Side-chain changes in a nanobody designed against ribonuclease P protein component 2

The starting design is a 120-residue nanobody that sits with its CDR2 and CDR3 loops against the strands and neighbouring helices of ribonuclease P protein component 2 from Sulfurisphaera tokodaii. All structures and binding outcomes described here are computed predictions, not measurements.

Target sequence: MVIFSYRTRIIYIKKIKNKRDTRAKRYVIFDIISEDNFEIREIEEAVRNSVKELGGKIWLDLSNPKVIMIYNNRGIISTNRIGYKIIIASLPLIKKIKNKEVLLVPRRTTGSLKRAKRLIGIE

Starting nanobody: EVQLVESGGGLVQPGGSLTLSCAASGSSLSDYLVAWYRQAPGKKRELVAEIFYSDVTNYMDSVKGRFTISRDNAKNSVYLQMNSLRAEDTAVYYCAALGQNVRPTDLPHWGQGTLVTVSS

Predicted structure:
Amino acid sequence: MVIFSYRTRIIYIKKIKNKRDTRAKRYVIFDIISEDNFEIREIEEAVRNSVKELGGKIWLDLSNPKVIMIYNNRGIISTNRIGYKIIIASLPLIKKIKNKEVLLVPRRTTGSLKRAKRLIGIE
Amino acid sequence: EVQLVESGGGLVQPGGSLTLSCAASGSSLSDYLVAWYRQAPGKKRELVAEIFYSDVTNYMDSVKGRFTISRDNAKNSVYLQMNSLRAEDTAVYYCAALGQNVRPTDLPHWGQGTLVTVSS
Repeated sequence: MVIFSYRTRIIYIKKIKNKRDTRAKRYVIFDIISEDNFEIREIEEAVRNSVKELGGKIWLDLSNPKVIMIYNNRGIISTNRIGYKIIIASLPLIKKIKNKEVLLVPRRTTGSLKRAKRLIGIE
Repeated sequence: EVQLVESGGGLVQPGGSLTLSCAASGSSLSDYLVAWYRQAPGKKRELVAEIFYSDVTNYMDSVKGRFTISRDNAKNSVYLQMNSLRAEDTAVYYCAALGQNVRPTDLPHWGQGTLVTVSS
């Protein structure tokens, strides 16, 4: 049985394309709806766990979501061109952080950090 | 309350290098978005570089590849390494810190500024 078939070559080509797409930055803007407050790292851990549950370790690694800013109950997730869609899908799946109820609502995606800051009310 | 003190400014020739330091007291900078701004005479204060909670950095276009922002949590300090300096980099440089989960009424904490002069 040939394990290194045409399928193996297609997977390798797709990895090269995905590496290029992971350099293209994207910013996902989302609302935080809760009666409780959370630290950035708590929200980031919840997002990363939700992405992993939905798409596995591969999609967690490819998307590599990082929560970089929270302003007035709006947040910015830094990710990339390949990963922003799974992050958008993963945010509403998060129902609790630290056993407290929360809803994370994706609003917009942009490739510009300056525009992302404006969209959350800065600048 | 966090307090910020900039240092490292001075006179340097074009093509030279300087390292600016922003030392904090009162709170750990690891919980802050930290940025360097600059203001040249007669111009608006502009964002130069920033470093977020999660190792993400951002630079204005004219300094990309020449300037590097970094954080040293053990020294509770943020640095701006400035290489290949040009005359247009002449300005007073300010360190600013903004906490987590910021509201519209929250104001950044500013340092006093340090002067960088790039001249032959």

Numbering runs sequentially along each chain and follows no antibody scheme. In CDR2, Phe52 rests against target Ile68, Met69, Leu113 and Lys117, and Glu50 forms a salt bridge with that lysine. In CDR3, Gln100 touches target Ile40, while Val102 pairs its backbone with target Ile70 and Asn72. Each mutant is made from, and compared with, the best design so far, called the baseline.

The first mutant changes Asn101 to Arg and Leu107 to Gly, both in CDR3, and ranks higher. Asn101 only grazes the target, whereas arginine lies against target Glu39, placing a positive side chain beside an acidic one. Position 107 has no lasting contact before or after. Binder Gln100 also gains hydrogen bonds to the backbone of target Ile40 and Ile70. This mutant cannot separate the two changes, and both enter the baseline.

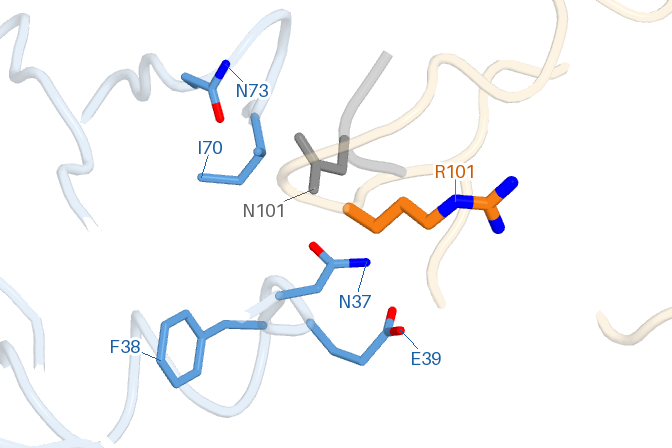
Asn101 to Arg, with the old side chain in gray, the new one in orange, and target Asn37, Phe38, Glu39, Ile70 and Asn73 in blue. Only one of the repeated predictions is pictured each time, with dashes for its possible hydrogen bonds; the text goes by what most predictions agree on, which may be fewer bonds.

Changing Gln100 to Val and Arg103 to Leu in CDR3 gives a mutant that ranks far lower. In the baseline, Gln100 hydrogen-bonds to target Ile40 and Ile70, and Arg103 to target Ser34, Asp36, Asn37 and Asn73. Hydrocarbon side chains cannot form such bonds, which may explain the drop, but the mutant has no reliable placement to inspect.

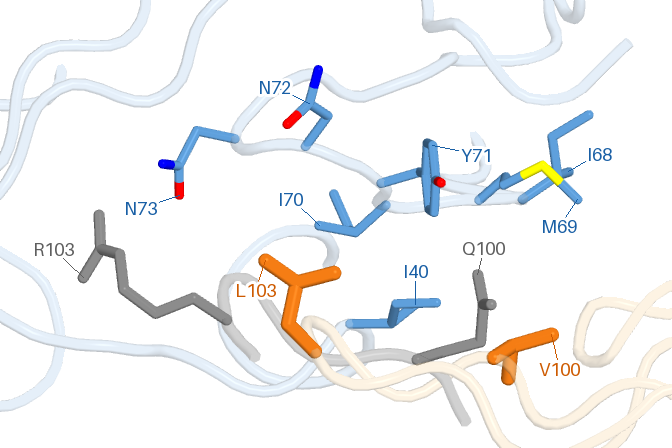
Gln100 to Val and Arg103 to Leu, with target Ile40 and Ile68 through Asn73.

With Asp31 to Tyr in CDR1 and Leu98 to Ile in CDR3, the rank is about the same. Tyrosine replaces a salt bridge to target Arg41 with a hydrogen bond and packing, and removes a negative charge near target Glu39, plausibly an even trade. Either residue at 98 merely brushes target Tyr71. Neither change is kept.

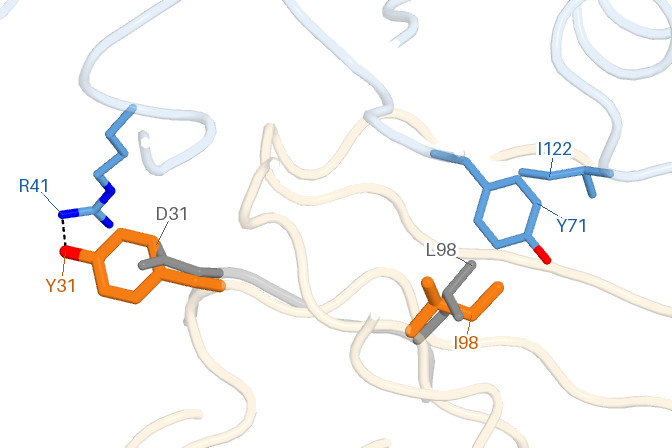
Asp31 to Tyr and Leu98 to Ile, with target Arg41, Tyr71 and Ile122.

Asp31 to Thr, paired with Val102 to Trp in CDR3, ranks about level with the baseline. Threonine gives up both the attraction to target Arg41 and the repulsion from Glu39. Tryptophan keeps valine's packing against target Ile32, Phe38 and Asn73 and extends it to Asn37 and Ile43. The pair brings no net benefit and is dropped.

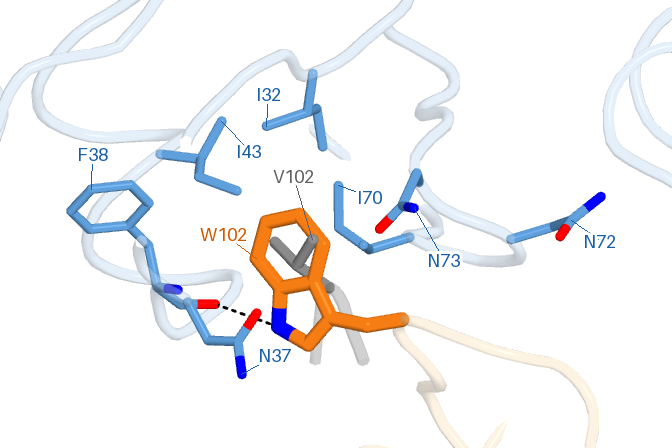
Val102 to Trp, among target residues including Ile32, Asn37, Phe38, Ile43 and Asn73.

Tyr53 to Phe in CDR2 leaves the rank essentially unchanged. The ring still meets Ile40 and Arg41 on a target helix, although it loses touch with Glu44. The hydroxyl therefore appears to add little, and the baseline keeps tyrosine.

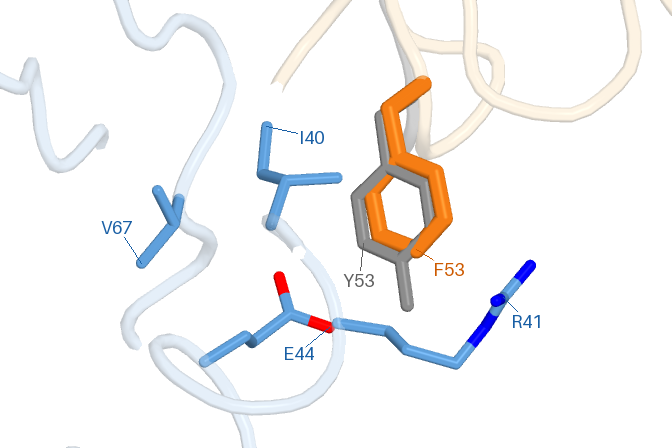
Tyr53 to Phe, with target Ile40, Arg41, Glu44 and Val67.

The CDR3 mutant Gln100 to Trp ranks far lower. Glutamine fits against target Ile40 and reaches the backbone of Ile70, while the mutant yields no dependable binding geometry. Together with the earlier mutant carrying valine here, this suggests that the site needs a slender, polar side chain.

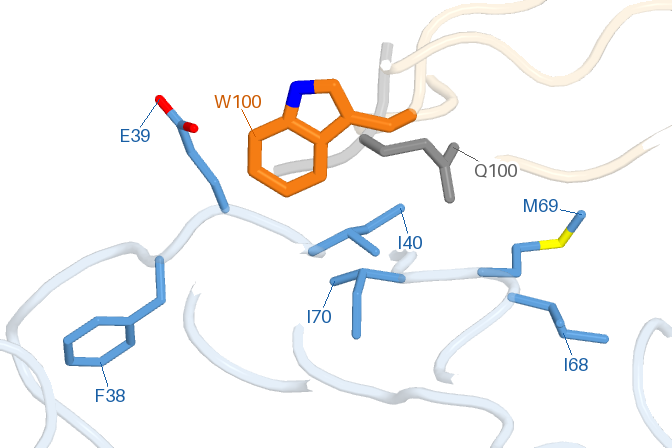
Gln100 to Trp, with target Phe38 through Ile40 and Ile68 through Ile70.

Changing Gly99 to Arg in CDR3 ranks higher. Glycine scarcely reaches target Ile70, but arginine forms a salt bridge with target Glu39, and binder Arg101 now does too. Binder Arg103 adds a hydrogen bond to the backbone of target Glu35. Better charge pairing with this acidic loop is the likely reason, and Arg99 joins the baseline.

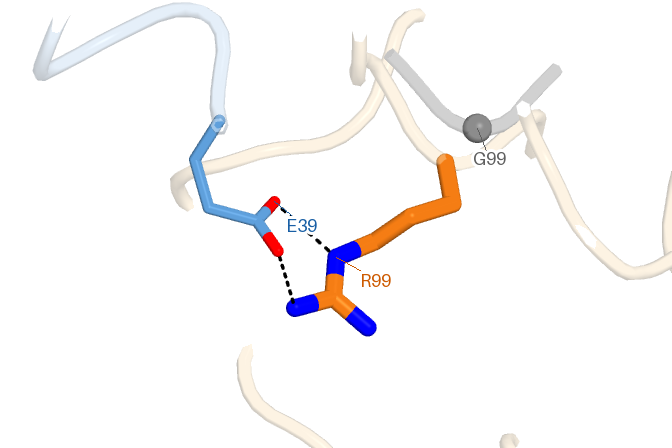
Gly99 to Arg, with target Glu39.

A lower rank follows from Gly107 to Pro in CDR3. Neither residue holds a target contact, yet the salt bridge from binder Glu50 to target Lys117 disappears, and binder Phe52 leaves target Ile68. Proline restricts the backbone and may alter how the whole nanobody settles.

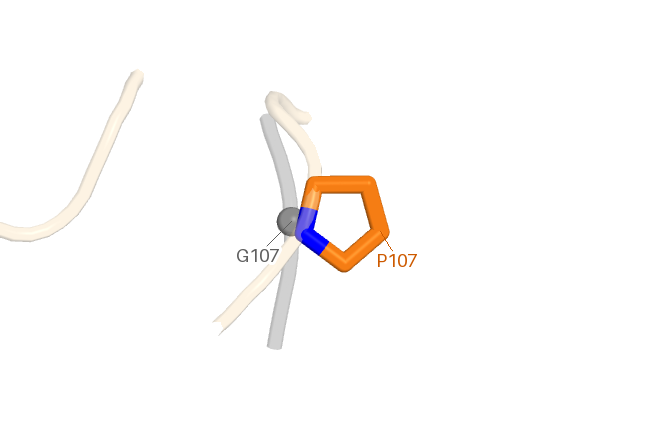
Gly107 to Pro, with the old binder laid onto the new pose and no target residue near enough to draw.

Leu98 to Gly in CDR3 ranks about the same and is not adopted. Neither residue engages the target consistently in this comparison, so the leucine side chain seems dispensable, even though binder Val102 and Arg103 lose some hydrogen bonding.

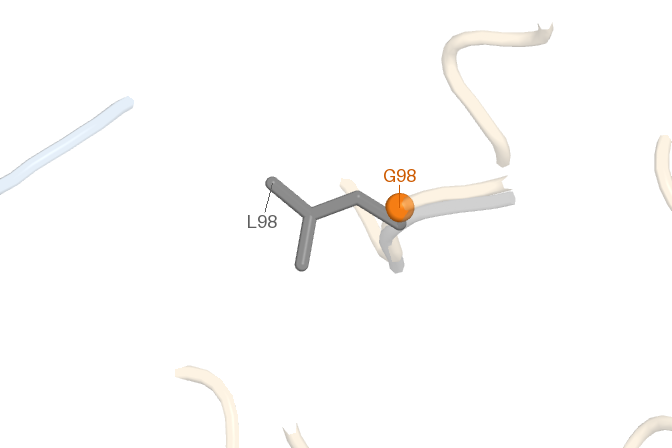
Leu98 to Gly, with no target residue near enough to draw.

When the change is Gly107 to Lys, the design ranks lower. Lysine, like glycine, finds no stable partner, while binder Arg101 loses its salt bridge to target Glu39 and binder Arg103 its hydrogen bond to target Asn73. The effect seems indirect, and positive charge alone is apparently not enough to help.

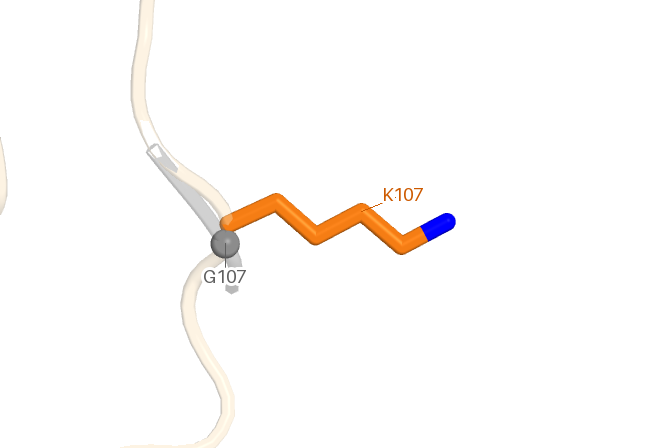
Gly107 to Lys, with no target residue within drawing range.

Combining Leu98 to Asn with Gly107 to Pro ranks lower. Neither position has a persistent contact before or after. Binder Glu50 again parts from target Lys117, and binder Phe52 from target Ile68 and also Leu113. The resemblance to the single proline mutant points to position 107 as the probable cause.

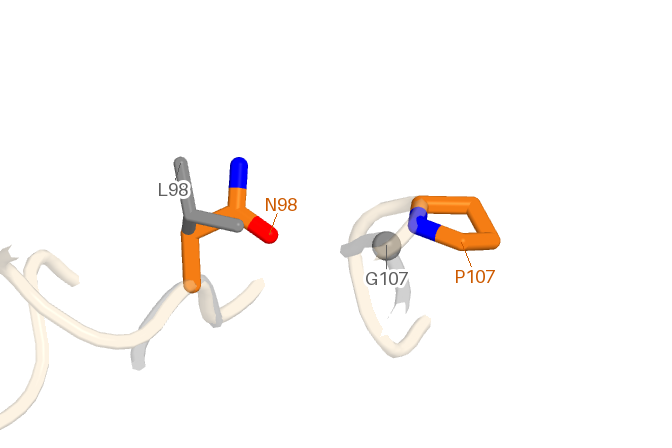
Leu98 to Asn and Gly107 to Pro, with the old binder laid onto the new pose and no target residue near enough to draw.

Val102 to Tyr in CDR3 ranks far below the baseline. Tyrosine makes hydrogen bonds to the backbone of target Ile32 and Ser34 but loses valine's packing and backbone pairing with Phe38. Binder Arg99 also loses its salt bridge, and binder Gln100 its backbone bond to target Ile40. Since tryptophan is tolerated in an earlier mutant, size alone is an unlikely cause; the hydroxyl may draw the loop into a different arrangement.

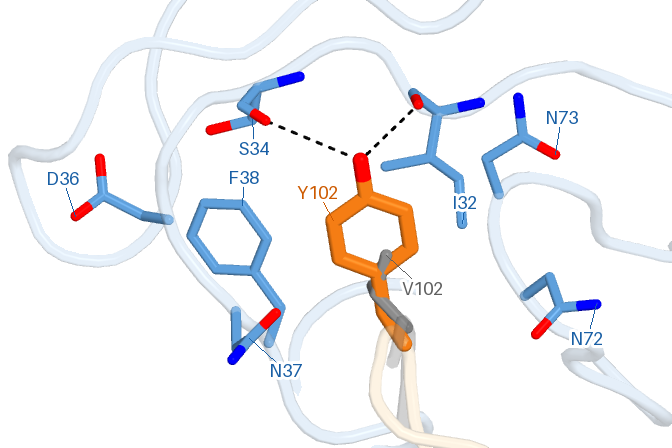
Val102 to Tyr, among target residues including Ile32, Ser34, Phe38 and Asn73.

In CDR2, Ser54 to Met ranks higher and is carried forward. Methionine stays against target Lys66 but gives up serine's hydrogen bonds to target Glu44 and Val67. Next door, binder Tyr53 gains a backbone pairing with target Ile68. The flexible, nonpolar side chain may suit the hydrocarbon stem of the lysine and let CDR2 align with the target strand.

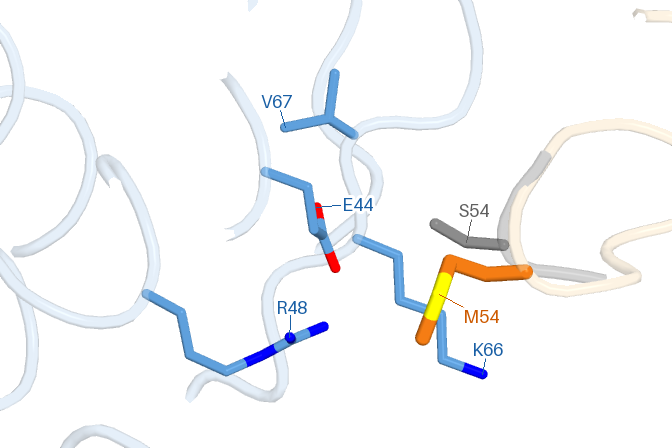
Ser54 to Met, with target Glu44, Arg48, Lys66 and Val67.

The mutant with Arg103 to Ser in CDR3 ranks far lower. Arginine hydrogen-bonds to the backbone of target Ser34, Glu35 and Asp36 and also engages Asn73. Serine retains only the bond from its own backbone to target Asn37, and is presumably too short to reach the rest.

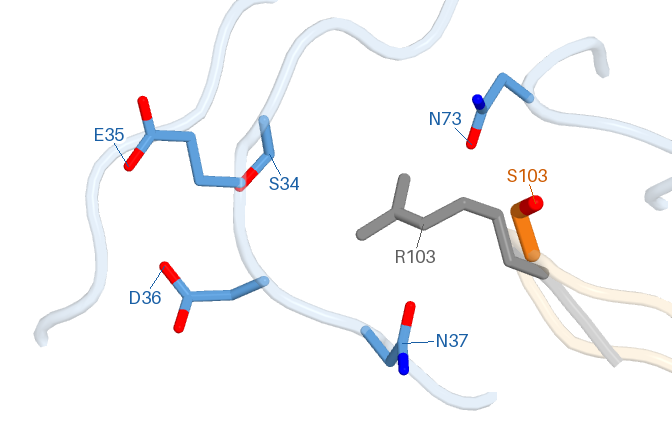
Arg103 to Ser, with target Ser34 through Asn37 and Asn73.

Together, Phe52 to Trp in CDR2 and Val102 to Leu in CDR3 rank lower. Tryptophan keeps phenylalanine's contacts and adds target Ile76 and Lys117. Leucine shifts from target Phe38 toward Ile70 and Asn72, and binder Asp31 and Tyr53 lose interactions with target Arg41. A displaced CDR3 could be responsible, but neither change is tested alone.

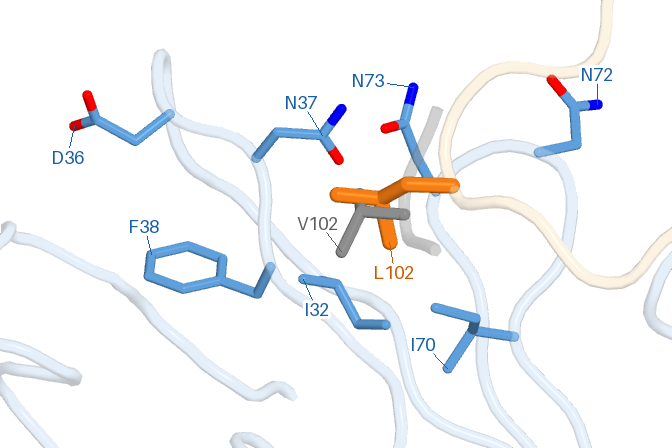
Val102 to Leu, among target residues including Ile32, Phe38, Ile70 and Asn72.

Gly107 to Leu, which restores the starting residue, ranks lower. The position still lacks a lasting contact, but binder Asp31 and Arg101 lose their salt bridges to target Arg41 and Glu39, respectively. With proline, lysine and leucine all ranking below it, glycine probably permits a loop shape that the others disfavor.

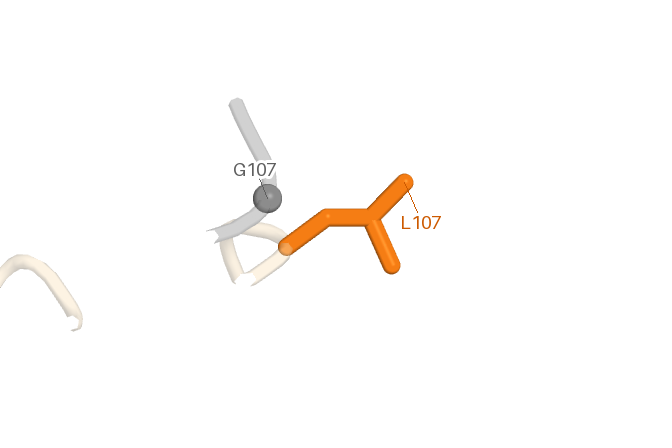
Gly107 to Leu, with no target residue near enough to draw.

The best design overall carries Ser54 to Met, Gly99 to Arg, Asn101 to Arg and Leu107 to Gly. It ranks far higher than the start, and its interface is predicted with moderate confidence.

Final nanobody: EVQLVESGGGLVQPGGSLTLSCAASGSSLSDYLVAWYRQAPGKKRELVAEIFYMDVTNYMDSVKGRFTISRDNAKNSVYLQMNSLRAEDTAVYYCAALRQRVRPTDGPHWGQGTLVTVSS

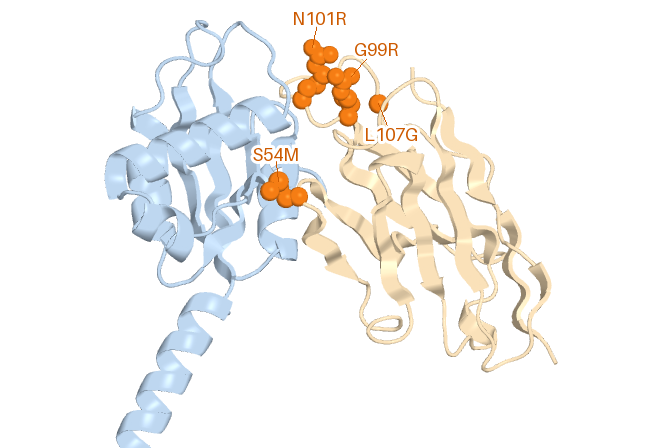
The whole final complex, with the target in pale blue, the binder in pale orange and the side chains that differ from the start as orange spheres.

Against this target, the predictions favor a CDR3 that matches the acidic loop in both charge and hydrogen bonding. That means arginines at binder positions 99 and 101 for target Glu39, glutamine at 100 between target Ile40 and Ile70, and arginine at 103 to reach the loop's backbone. Valine at 102 supplies packing against target Ile32 and Phe38, and glycine at 107 appears to help indirectly. In CDR2, they favor aromatic rings at 52 and 53 over the nonpolar surface of target Ile40, Ile68 and Met69, with methionine at 54 beside target Lys66 and Glu50 paired with target Lys117. Binder positions 31 and 98 look tolerant. The predictions argue against tryptophan at 100, tyrosine at 102, a short side chain at 103 and replacing the glycine at 107.